# Nanobody replacements at a helix and neighbouring loops of uridylate kinase

The surface covered by this nanobody, on uridylate kinase from Methylobacteriaceae, consisted of an exposed helix with both charged and hydrophobic side chains, together with the loops beside it. All structures and effects described here were predicted, and none came from measurement.

Target sequence: MTTILKIGGSLESDRARLRALLAEVAQGVHGRCIVVPGGGAFAEAVRAAQIRDGFDDAEAHRRALDAMGRMAAFFCDLEPRLVRSVEPWADTATASVWDPASLRAGQPEIPESWDVTSDSLALWLAARLRARRCVLVKSADAASEETPDALARRELVDAAFPTFAQRYGGPIAIWGPTRRVTLQQQRVAA

Starting nanobody: ELQLVESGGGLVQAGGSLTVSCAASGFTISNYLVGWSRQAPGKERELVAYIFKLGLTYYEDTVKGRFTISRDNAKNTLYLQMNSLKPEDTAMYYCARVKGGSRVRFYWGQGTQVTVSG

Predicted starting complex, target first:
Amino acid sequence: MTTILKIGGSLESDRARLRALLAEVAQGVHGRCIVVPGGGAFAEAVRAAQIRDGFDDAEAHRRALDAMGRMAAFFCDLEPRLVRSVEPWADTATASVWDPASLRAGQPEIPESWDVTSDSLALWLAARLRARRCVLVKSADAASEETPDALARRELVDAAFPTFAQRYGGPIAIWGPTRRVTLQQQRVAA
Amino acid sequence: ELQLVESGGGLVQAGGSLTVSCAASGFTISNYLVGWSRQAPGKERELVAYIFKLGLTYYEDTVKGRFTISRDNAKNTLYLQMNSLKPEDTAMYYCARVKGGSRVRFYWGQGTQVTVSG
């Protein structure tokens, strides 16, 4: 019965929209809800550091998980009624923000690369929790007939998103600035 | 179709200033990691200055404090203001968009030549 609500870090520049979404979560508008933060400016700093220092993509992925944790703390500062949750599969909080710190040790099903970011991790969590739905809040709209593959091709979501969408198997929605759409199911080849 | 068209290069005296620009089409510049690289004769192409979607900037160490990257979202145009130019800054300057994912790739423009004399 859980809603996963992924909020991209780009919404930091749309503070009113961000605060309203976090308040809705805290007020129970979406039932039990776990917010997945994007890495935002902290993840951009990881990419900049990688360009400067040359560490590999696996290290970059792990630092990007830390960036998501820093954004989780920021979201909790903005909406203090939210609980920071490291292991949301083990807690009963009805309104929380996921800090993915436990993933730093690695998970067999999660490639450690820039192909897997907060979008795919939100779907991973949704699958693990058998969430009622996974909602991704974006700064650009999706069309009502778009598939996960189409979104990845135009880089609205990360490259692994279609794979994780298939594994999740449940409803996925994109909430853009002007439209809220449920994605077309990815067709399974015969 | 994605296009990056650089302009504004030229000959300038050491210590001088120059602004190069890059007109982008086929994508919205503010939604991507974009920037400038350069290639001097006999050298490999190197990153110079990049600006991220959320406004974070990266500068190569030898240009910090002298070069400034900026973008004008209304014109979909990227700029590099180069001050205190040195002969070592002589290079072909390329506008770039970083293609996301695990293997960092670039869409490049044709480049604009900057030559610093003296």
């Amino acid at each position: 019965m859980t809603t996963i609500l992924k909020i991209g870090g780009s919404l930091e520049s749309d503070r009113a929209r961000l605060r309203a979404l976090l308040a809705e979560v805290a007020q129970g508008v979406h039932g039990r809800c776990i917010v997945v933060p994007g890495g935002g400016a902290f993840a951009e700093a990881v990419r900049a550091a990688q360009i400067r220092d040359g560490f590999d993509d696996a290290e970059a992925h792990r630092r990007a998980l830390d960036a998501m944790g820093r954004m989780a703390a920021f979201f909790c500062d903005l909406e203090p009624r939210l609980v920071r949750s490291v292991e949301p599969w083990a807690d009963t909080a009805t309104a929380s923000v996921w800090d993915p710190a436990s993933l730093r040790a690695g998970q067999p099903e999660i490639p450690e690369s820039w192909d897997v970011t907060s979008d795919s991790l939100a779907l991973w969590l949704a699958a693990r929790l058998r969430a009622r739905r996974c909602v991704l809040v974006k700064s650009a709209d999706a069309a009502s007939e778009e598939t996960p593959d189409a979104l990845a091709r135009r880089e609205l979501v990360d490259a692994a998103f279609p794979t994780f969408a298939q594994r999740y198997g449940g409803p996925i929605a994109i909430w853009g600035p002007t439209r809220r759409v449920t994605l077309q199911q990815q067709r399974v080849a015969a | 179709e994605l296009q990056l068209v650089e302009s504004g290069g030229g000959l300038v005296q050491a210590g001088g200033s120059l602004t190069v620009s890059c007109a982008a089409s086929g994508f919205t510049i503010s939604n991507y990691l974009v920037g400038w690289s350069r290639q001097a004769p006999g050298k490999e192409r190197e990153l110079v200055a990049y600006i991220f979607k959320l406004g974070l900037t990266y500068y190569e160490d030898t240009v910090k404090g002298r070069f400034t990257i900026s973008r004008d979202n209304a014109k979909n145009t990227l700029y590099l203001q180069m001050n205190s130019l040195k002969p070592e800054d002589t290079a072909m300057y390329y506008c770039a968009r970083v293609k996301g994912g695990s293997r960092v790739r670039f869409y490049w423009g044709q480049g604009t030549q900057v030559t610093v004399s003296g």

Numbering runs sequentially along each chain and follows no antibody scheme. At the start, CDR2 lay along the target helix from Glu44 to Arg52, while CDR3 formed a salt bridge with target Glu155 and a hydrogen bond with target Arg47.

## Round 1: K53G and S102A

With K53G and S102A, predicted affinity fell relative to the starting design. Lys53 in CDR2 had hydrogen-bonded through its backbone to target Glu44, and Ser102 in CDR3 had grazed target Asp57 and Trp114. The variant could not be placed reliably. Glycine can make the same backbone bond, so added loop flexibility is one possible cause.

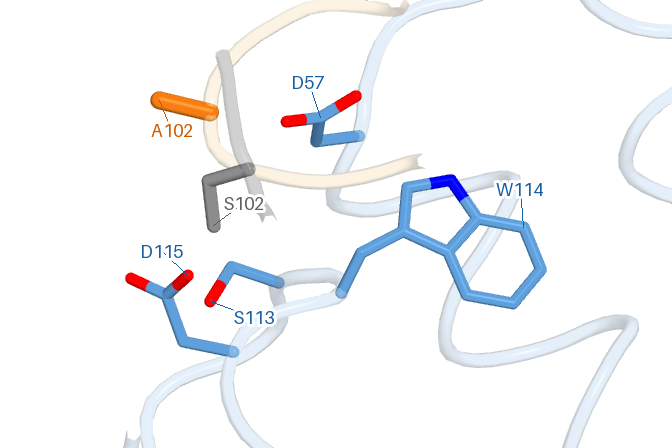
S102A near target Asp57 and Trp114, with the old side chain in gray, the new one in orange and target residues in blue. These views use one predicted model apiece and draw its polar contacts as dashes; some don't hold up in repeat predictions, and the text doesn't count them.

## Round 2: L54G and V104Q

The predicted effect of L54G with V104Q was negative, so the starting design stayed. Leu54 in CDR2 had rested against target Ser10, Gly40, Ala41 and Glu44, with a backbone hydrogen bond to the last. Val104 in CDR3 had no stable partner. No dependable binding position emerged, perhaps because glycine loosened CDR2.

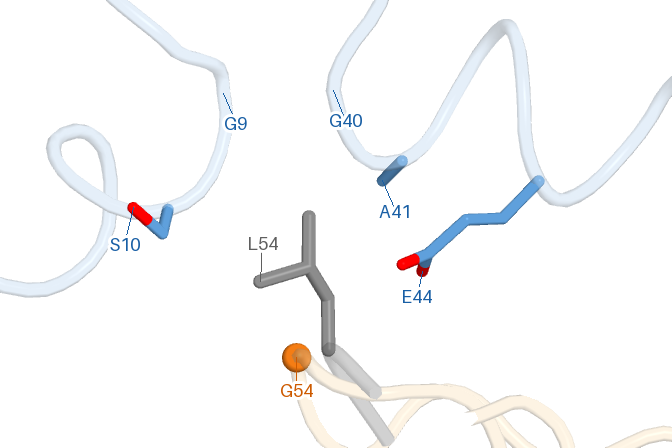
L54G beside target Ser10, Gly40, Ala41 and Glu44.

## Round 3: L54A, R103P, V104Y and R105P

Predicted affinity rose with L54A, R103P, V104Y and R105P, and all four were carried forward. Binder Ala54 gave up the leucine's packing but kept the backbone bond to target Glu44. In CDR3, Arg103 had only brushed target Asp57, whereas Pro103 nestled against target Arg47, Ile51 and Trp114. Binder Tyr104 lightly touched target Gln50 and Ile51, and position 105 still had no steady contact. Elsewhere, binder Tyr50 gained packing against target Ile51, and binder Tyr58 lost it against target Arg52.

Proline offers a compact nonpolar ring and a restricted backbone, which plausibly suited this patch, although no replacement was tested alone.

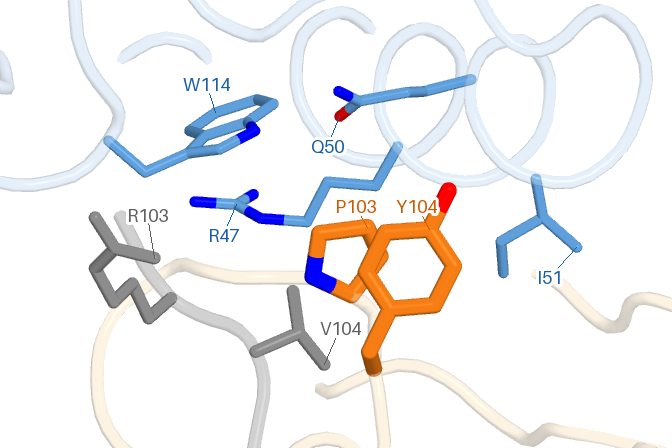
R103P and V104Y near target Arg47, Gln50, Ile51 and Trp114, with the old binder laid onto the new pose.

## Round 4: A54G and P103R

A54G with P103R was expected to hurt greatly compared with the best design so far. Binder Ala54 had bonded to target Glu44, and binder Pro103 had fitted against target Arg47, Ile51 and Trp114. The variant had no trustworthy placement. Both replacements free the backbone, which supports the idea that these loops benefited from restraint.

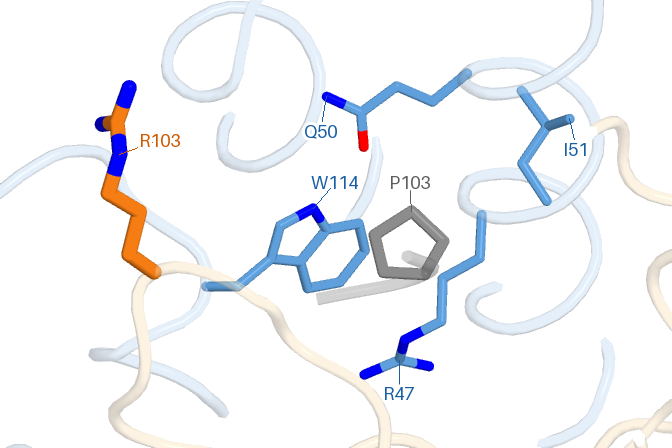
P103R near target Arg47, Ile51 and Trp114, with the variant laid onto the earlier design's pose.

## Round 5: Y50L and F52W

Y50L and F52W sent predicted affinity sharply down. In CDR2, Tyr50 had leaned on target Ile51, and Phe52 had covered target Glu44, Arg47 and Ala48. The new complex was too uncertain to read. Tryptophan may have been too bulky for that spot on the helix, or leucine too short to stand in for tyrosine.

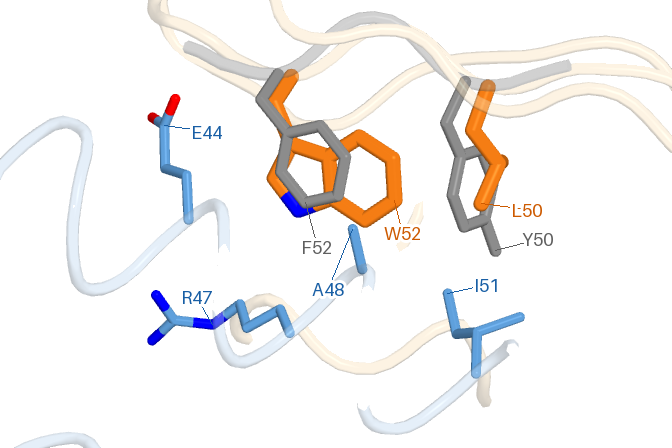
F52W and Y50L against target Glu44, Arg47, Ala48 and Ile51.

## Round 6: G100H and S102L

Together, G100H and S102L had a strongly negative predicted effect. The backbone of binder Gly100 had hydrogen-bonded to target Glu155, while binder Ser102 had skimmed target Trp114. The variant found no convincing position, possibly because this CDR3 turn needed glycine's small size or unusual backbone angles.

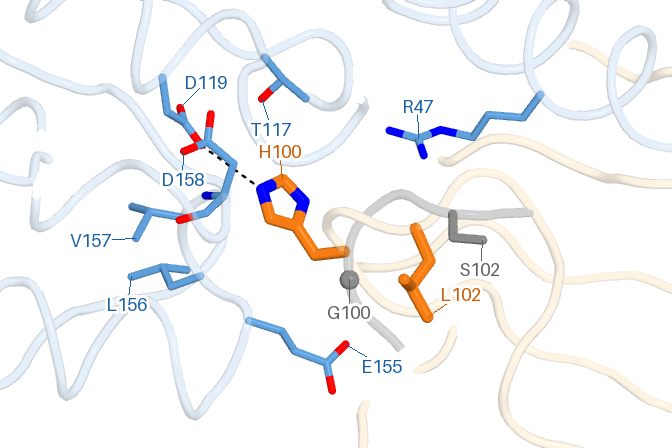
G100H and S102L with target Arg47, Thr117, Asp119 and Glu155 to Asp158.

## Round 7: N31K and V98P

N31K and V98P produced a large rise in predicted affinity, and both joined the best design so far. Lys31 in CDR1 only grazed target Ser139, as asparagine had, and binder position 98 made no steady contact before or after. Binder Lys53 gained packing against target Glu44, while binder Tyr32 lost it against target Glu155.

These contacts do not explain so large a gain. Proline might have preshaped the base of CDR3, or lysine might have complemented nearby acidic groups.

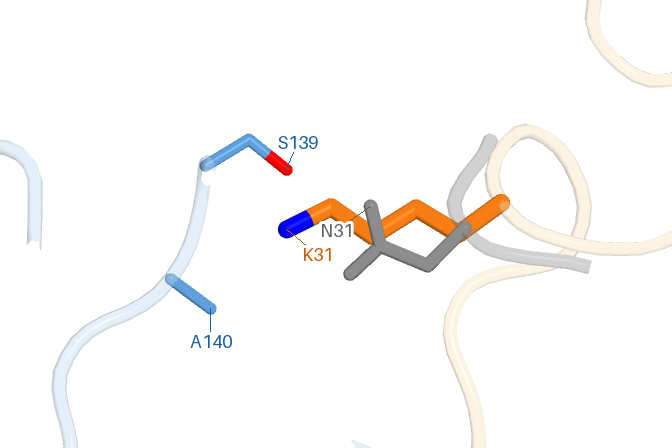
N31K beside target Ser139 and Ala140.

## Round 8: K31F, K99R, G101Q and S102Y

Predicted affinity fell steeply with K31F, K99R, G101Q and S102Y. Binder Phe31 lost the light touch on target Ser139, and binder Arg99 brushed target Glu155 as lysine had. Binder Gln101 lay against target Trp114 but lacked the glycine's backbone bond to target Arg47. Binder Tyr102 reached target Ile51, while its neighbours Pro103 and Tyr104 lost their packing against target Gln50. The new contacts seem to have come at the cost of a better loop arrangement.

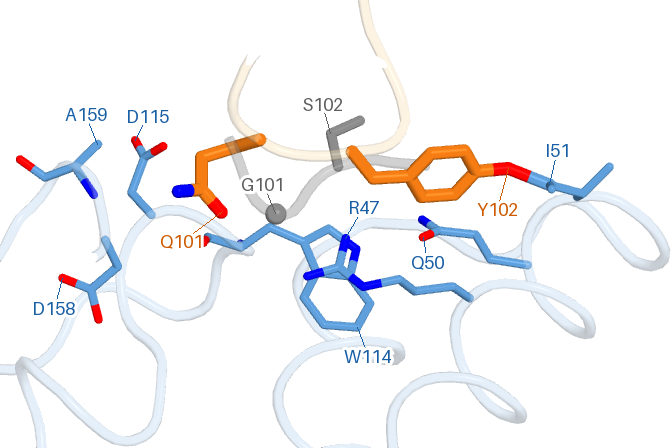
G101Q and S102Y among target Arg47, Gln50, Ile51 and Trp114.

## Round 9: R97Y and G101D

The pair R97Y and G101D was expected to hurt badly. Binder Arg97 had supplied the salt bridge to target Glu155, and binder Gly101 the backbone bond to target Arg47. No reliable complex was obtained. Removing a positive charge and adding a negative one probably suited CDR3 poorly so near target Asp119, Glu155 and Asp158.

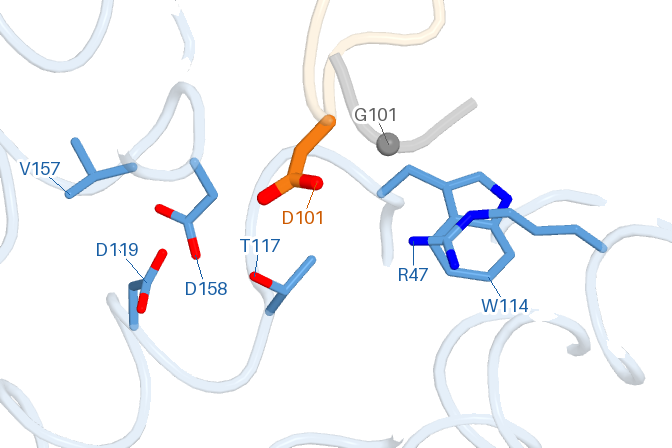
G101D near target Arg47, Asp119 and Asp158, with the variant laid onto the earlier design's pose.

## Round 10: F52L and K53G

For F52L with K53G, the predicted effect was very negative. Binder Phe52 had spanned target Glu44, Arg47 and Ala48, and binder Lys53 had both bonded to and pressed against that glutamate. The variant's position was unresolved. Losing a flat ring while loosening the adjacent backbone may have unsettled CDR2.

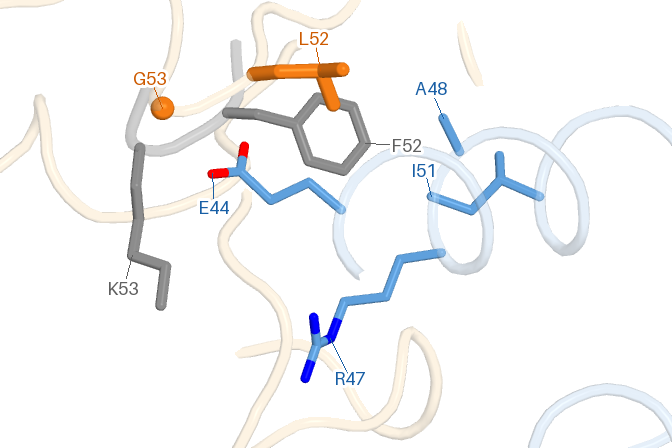
F52L and K53G facing target Glu44, Arg47, Ala48 and Ile51.

## Round 11: F52Y and K53G

Combining F52Y with K53G also made predicted affinity fall a long way. The same helix contacts were at stake, and again the binder could not be located with confidence. Keeping an aromatic ring did not rescue the design. That casts suspicion on K53G, shared with rounds 1 and 10, without clearing tyrosine.

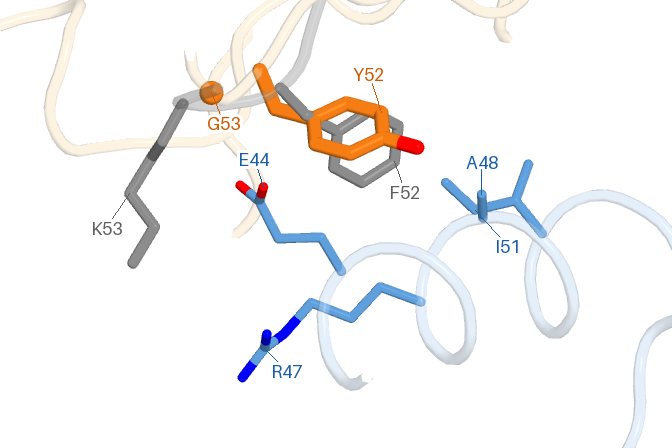
F52Y and K53G by target Glu44, Arg47 and Ala48, with the variant laid onto the earlier design's pose.

## Round 12: Y32R, K53N, Y58E and G101E

Y32R, K53N, Y58E and G101E were expected to hurt severely. Binder Tyr32 had skimmed target Arg154 and Glu155, and binder Tyr58 had by now regained its contact with target Arg52. Binder Lys53 and Gly101 had made backbone bonds to target Glu44 and Arg47, respectively. With every CDR altered and no credible placement, the cause stayed open, though an acid at binder position 101 again accompanied a loss.

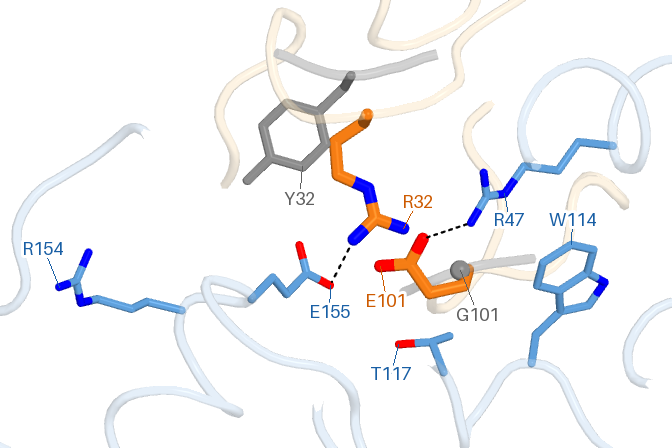
G101E and Y32R with target Arg47, Trp114, Arg154 and Glu155.

## Round 13: K53H, R97H, P103S and Y107N

A large fall in predicted affinity followed K53H, R97H, P103S and Y107N. Binder Tyr107 had only grazed target Glu155, but the others had engaged the target closely: Lys53 at the helix, Arg97 through its salt bridge, and Pro103 against target Arg47, Gln50, Ile51 and Trp114. New contacts could not be assigned. Histidine, shorter and mostly neutral, was probably a poor substitute for arginine.

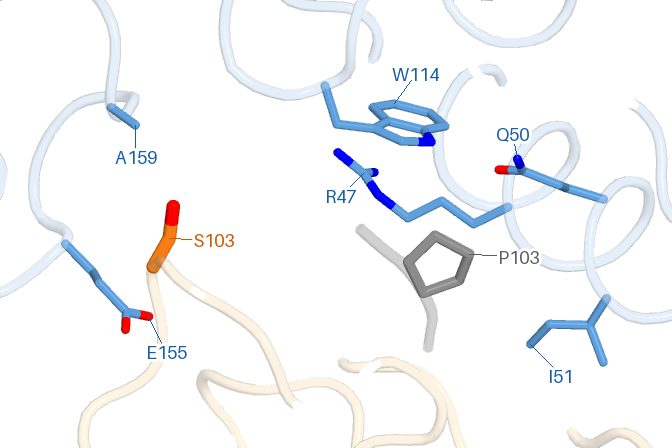
P103S near target Arg47, Gln50, Ile51 and Trp114, with the variant laid onto the earlier design's pose.

## Round 14: G101R and F106Y

G101R with F106Y was expected to help, and both were kept. Binder Arg101 preserved the glycine's backbone bond to target Arg47. It added a salt bridge with target Asp119, a hydrogen bond to the backbone of target Glu155, and packing against target Trp114, Thr117 and Asp158. These apparently outweighed its closeness to the positive charges of target Arg47 and Lys138. Binder position 106 had no steady contact either way, so arginine is the likelier contributor, though it was not isolated.

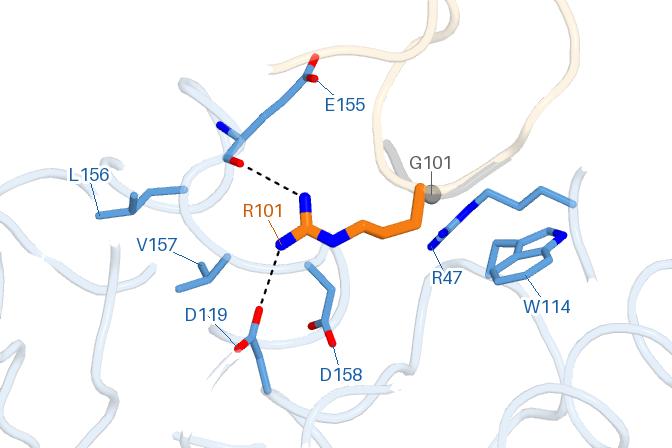
G101R among target Arg47, Trp114, Asp119, Glu155 and Asp158.

## Round 15: F52Y and R101G

Against the best design so far, F52Y with R101G had a strongly negative predicted effect. Binder Tyr52 covered the same residues as phenylalanine, while binder Gly101 retained only the backbone bond to target Arg47. Binder Tyr32 regained packing against target Glu155, but binder Lys53 lost its backbone bond to target Glu44. Both the missing arginine and a shifted CDR2 could have contributed.

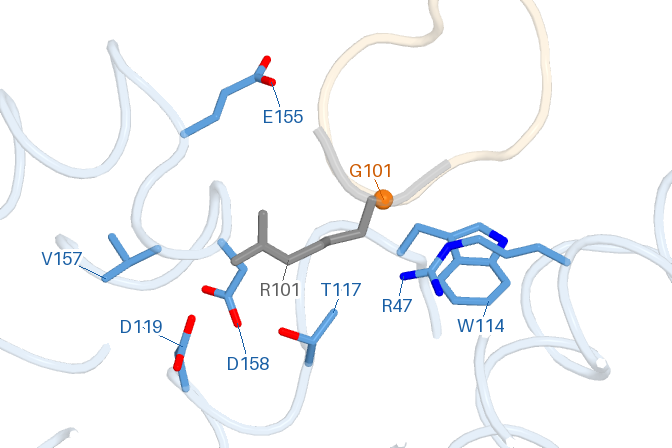
R101G near target Arg47, Trp114, Asp119 and Glu155.

## The final design and what the target favors

The best design overall came from round 14, with predicted affinity far above the start and a confidently modelled interface. It carried N31K, L54A, V98P, G101R, R103P, V104Y, R105P and F106Y.

Final nanobody: ELQLVESGGGLVQAGGSLTVSCAASGFTISKYLVGWSRQAPGKERELVAYIFKAGLTYYEDTVKGRFTISRDNAKNTLYLQMNSLKPEDTAMYYCARPKGRSPYPYYWGQGTQVTVSG

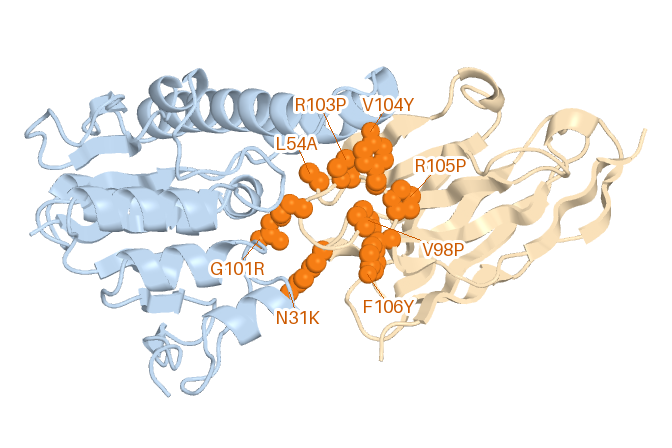
The final complex, with the target in pale blue, the binder in pale orange and side chains that differ from the start as orange spheres.

Along the target helix, the predictions favored hydrophobic cover: binder Phe52 over target Glu44, Arg47 and Ala48, and binder Leu47, Tyr50 and Tyr58 around target Ile51. Binder Lys53 and Ala54 held target Glu44 through their backbones, so position 54 did not need a large side chain.

In CDR3, they favored long, positive side chains facing the target's acids, with Arg97 at target Glu155 and Arg101 at target Asp119. Small Gly100 and Ser102 flanked binder Arg101, compact Pro103 met target Ile51 and Trp114, and Tyr104 bonded to the backbone of target Gln50. Binder Lys31 and Pro98 were favored as a pair despite little direct contact.

The predictions disfavored designs with glycine at binder positions 53 or 54, acids at 101, bulky residues at 100 or 102, or replacements of Phe52, Arg97 or Pro103. Every round combined replacements, so these preferences for individual positions remain inferences.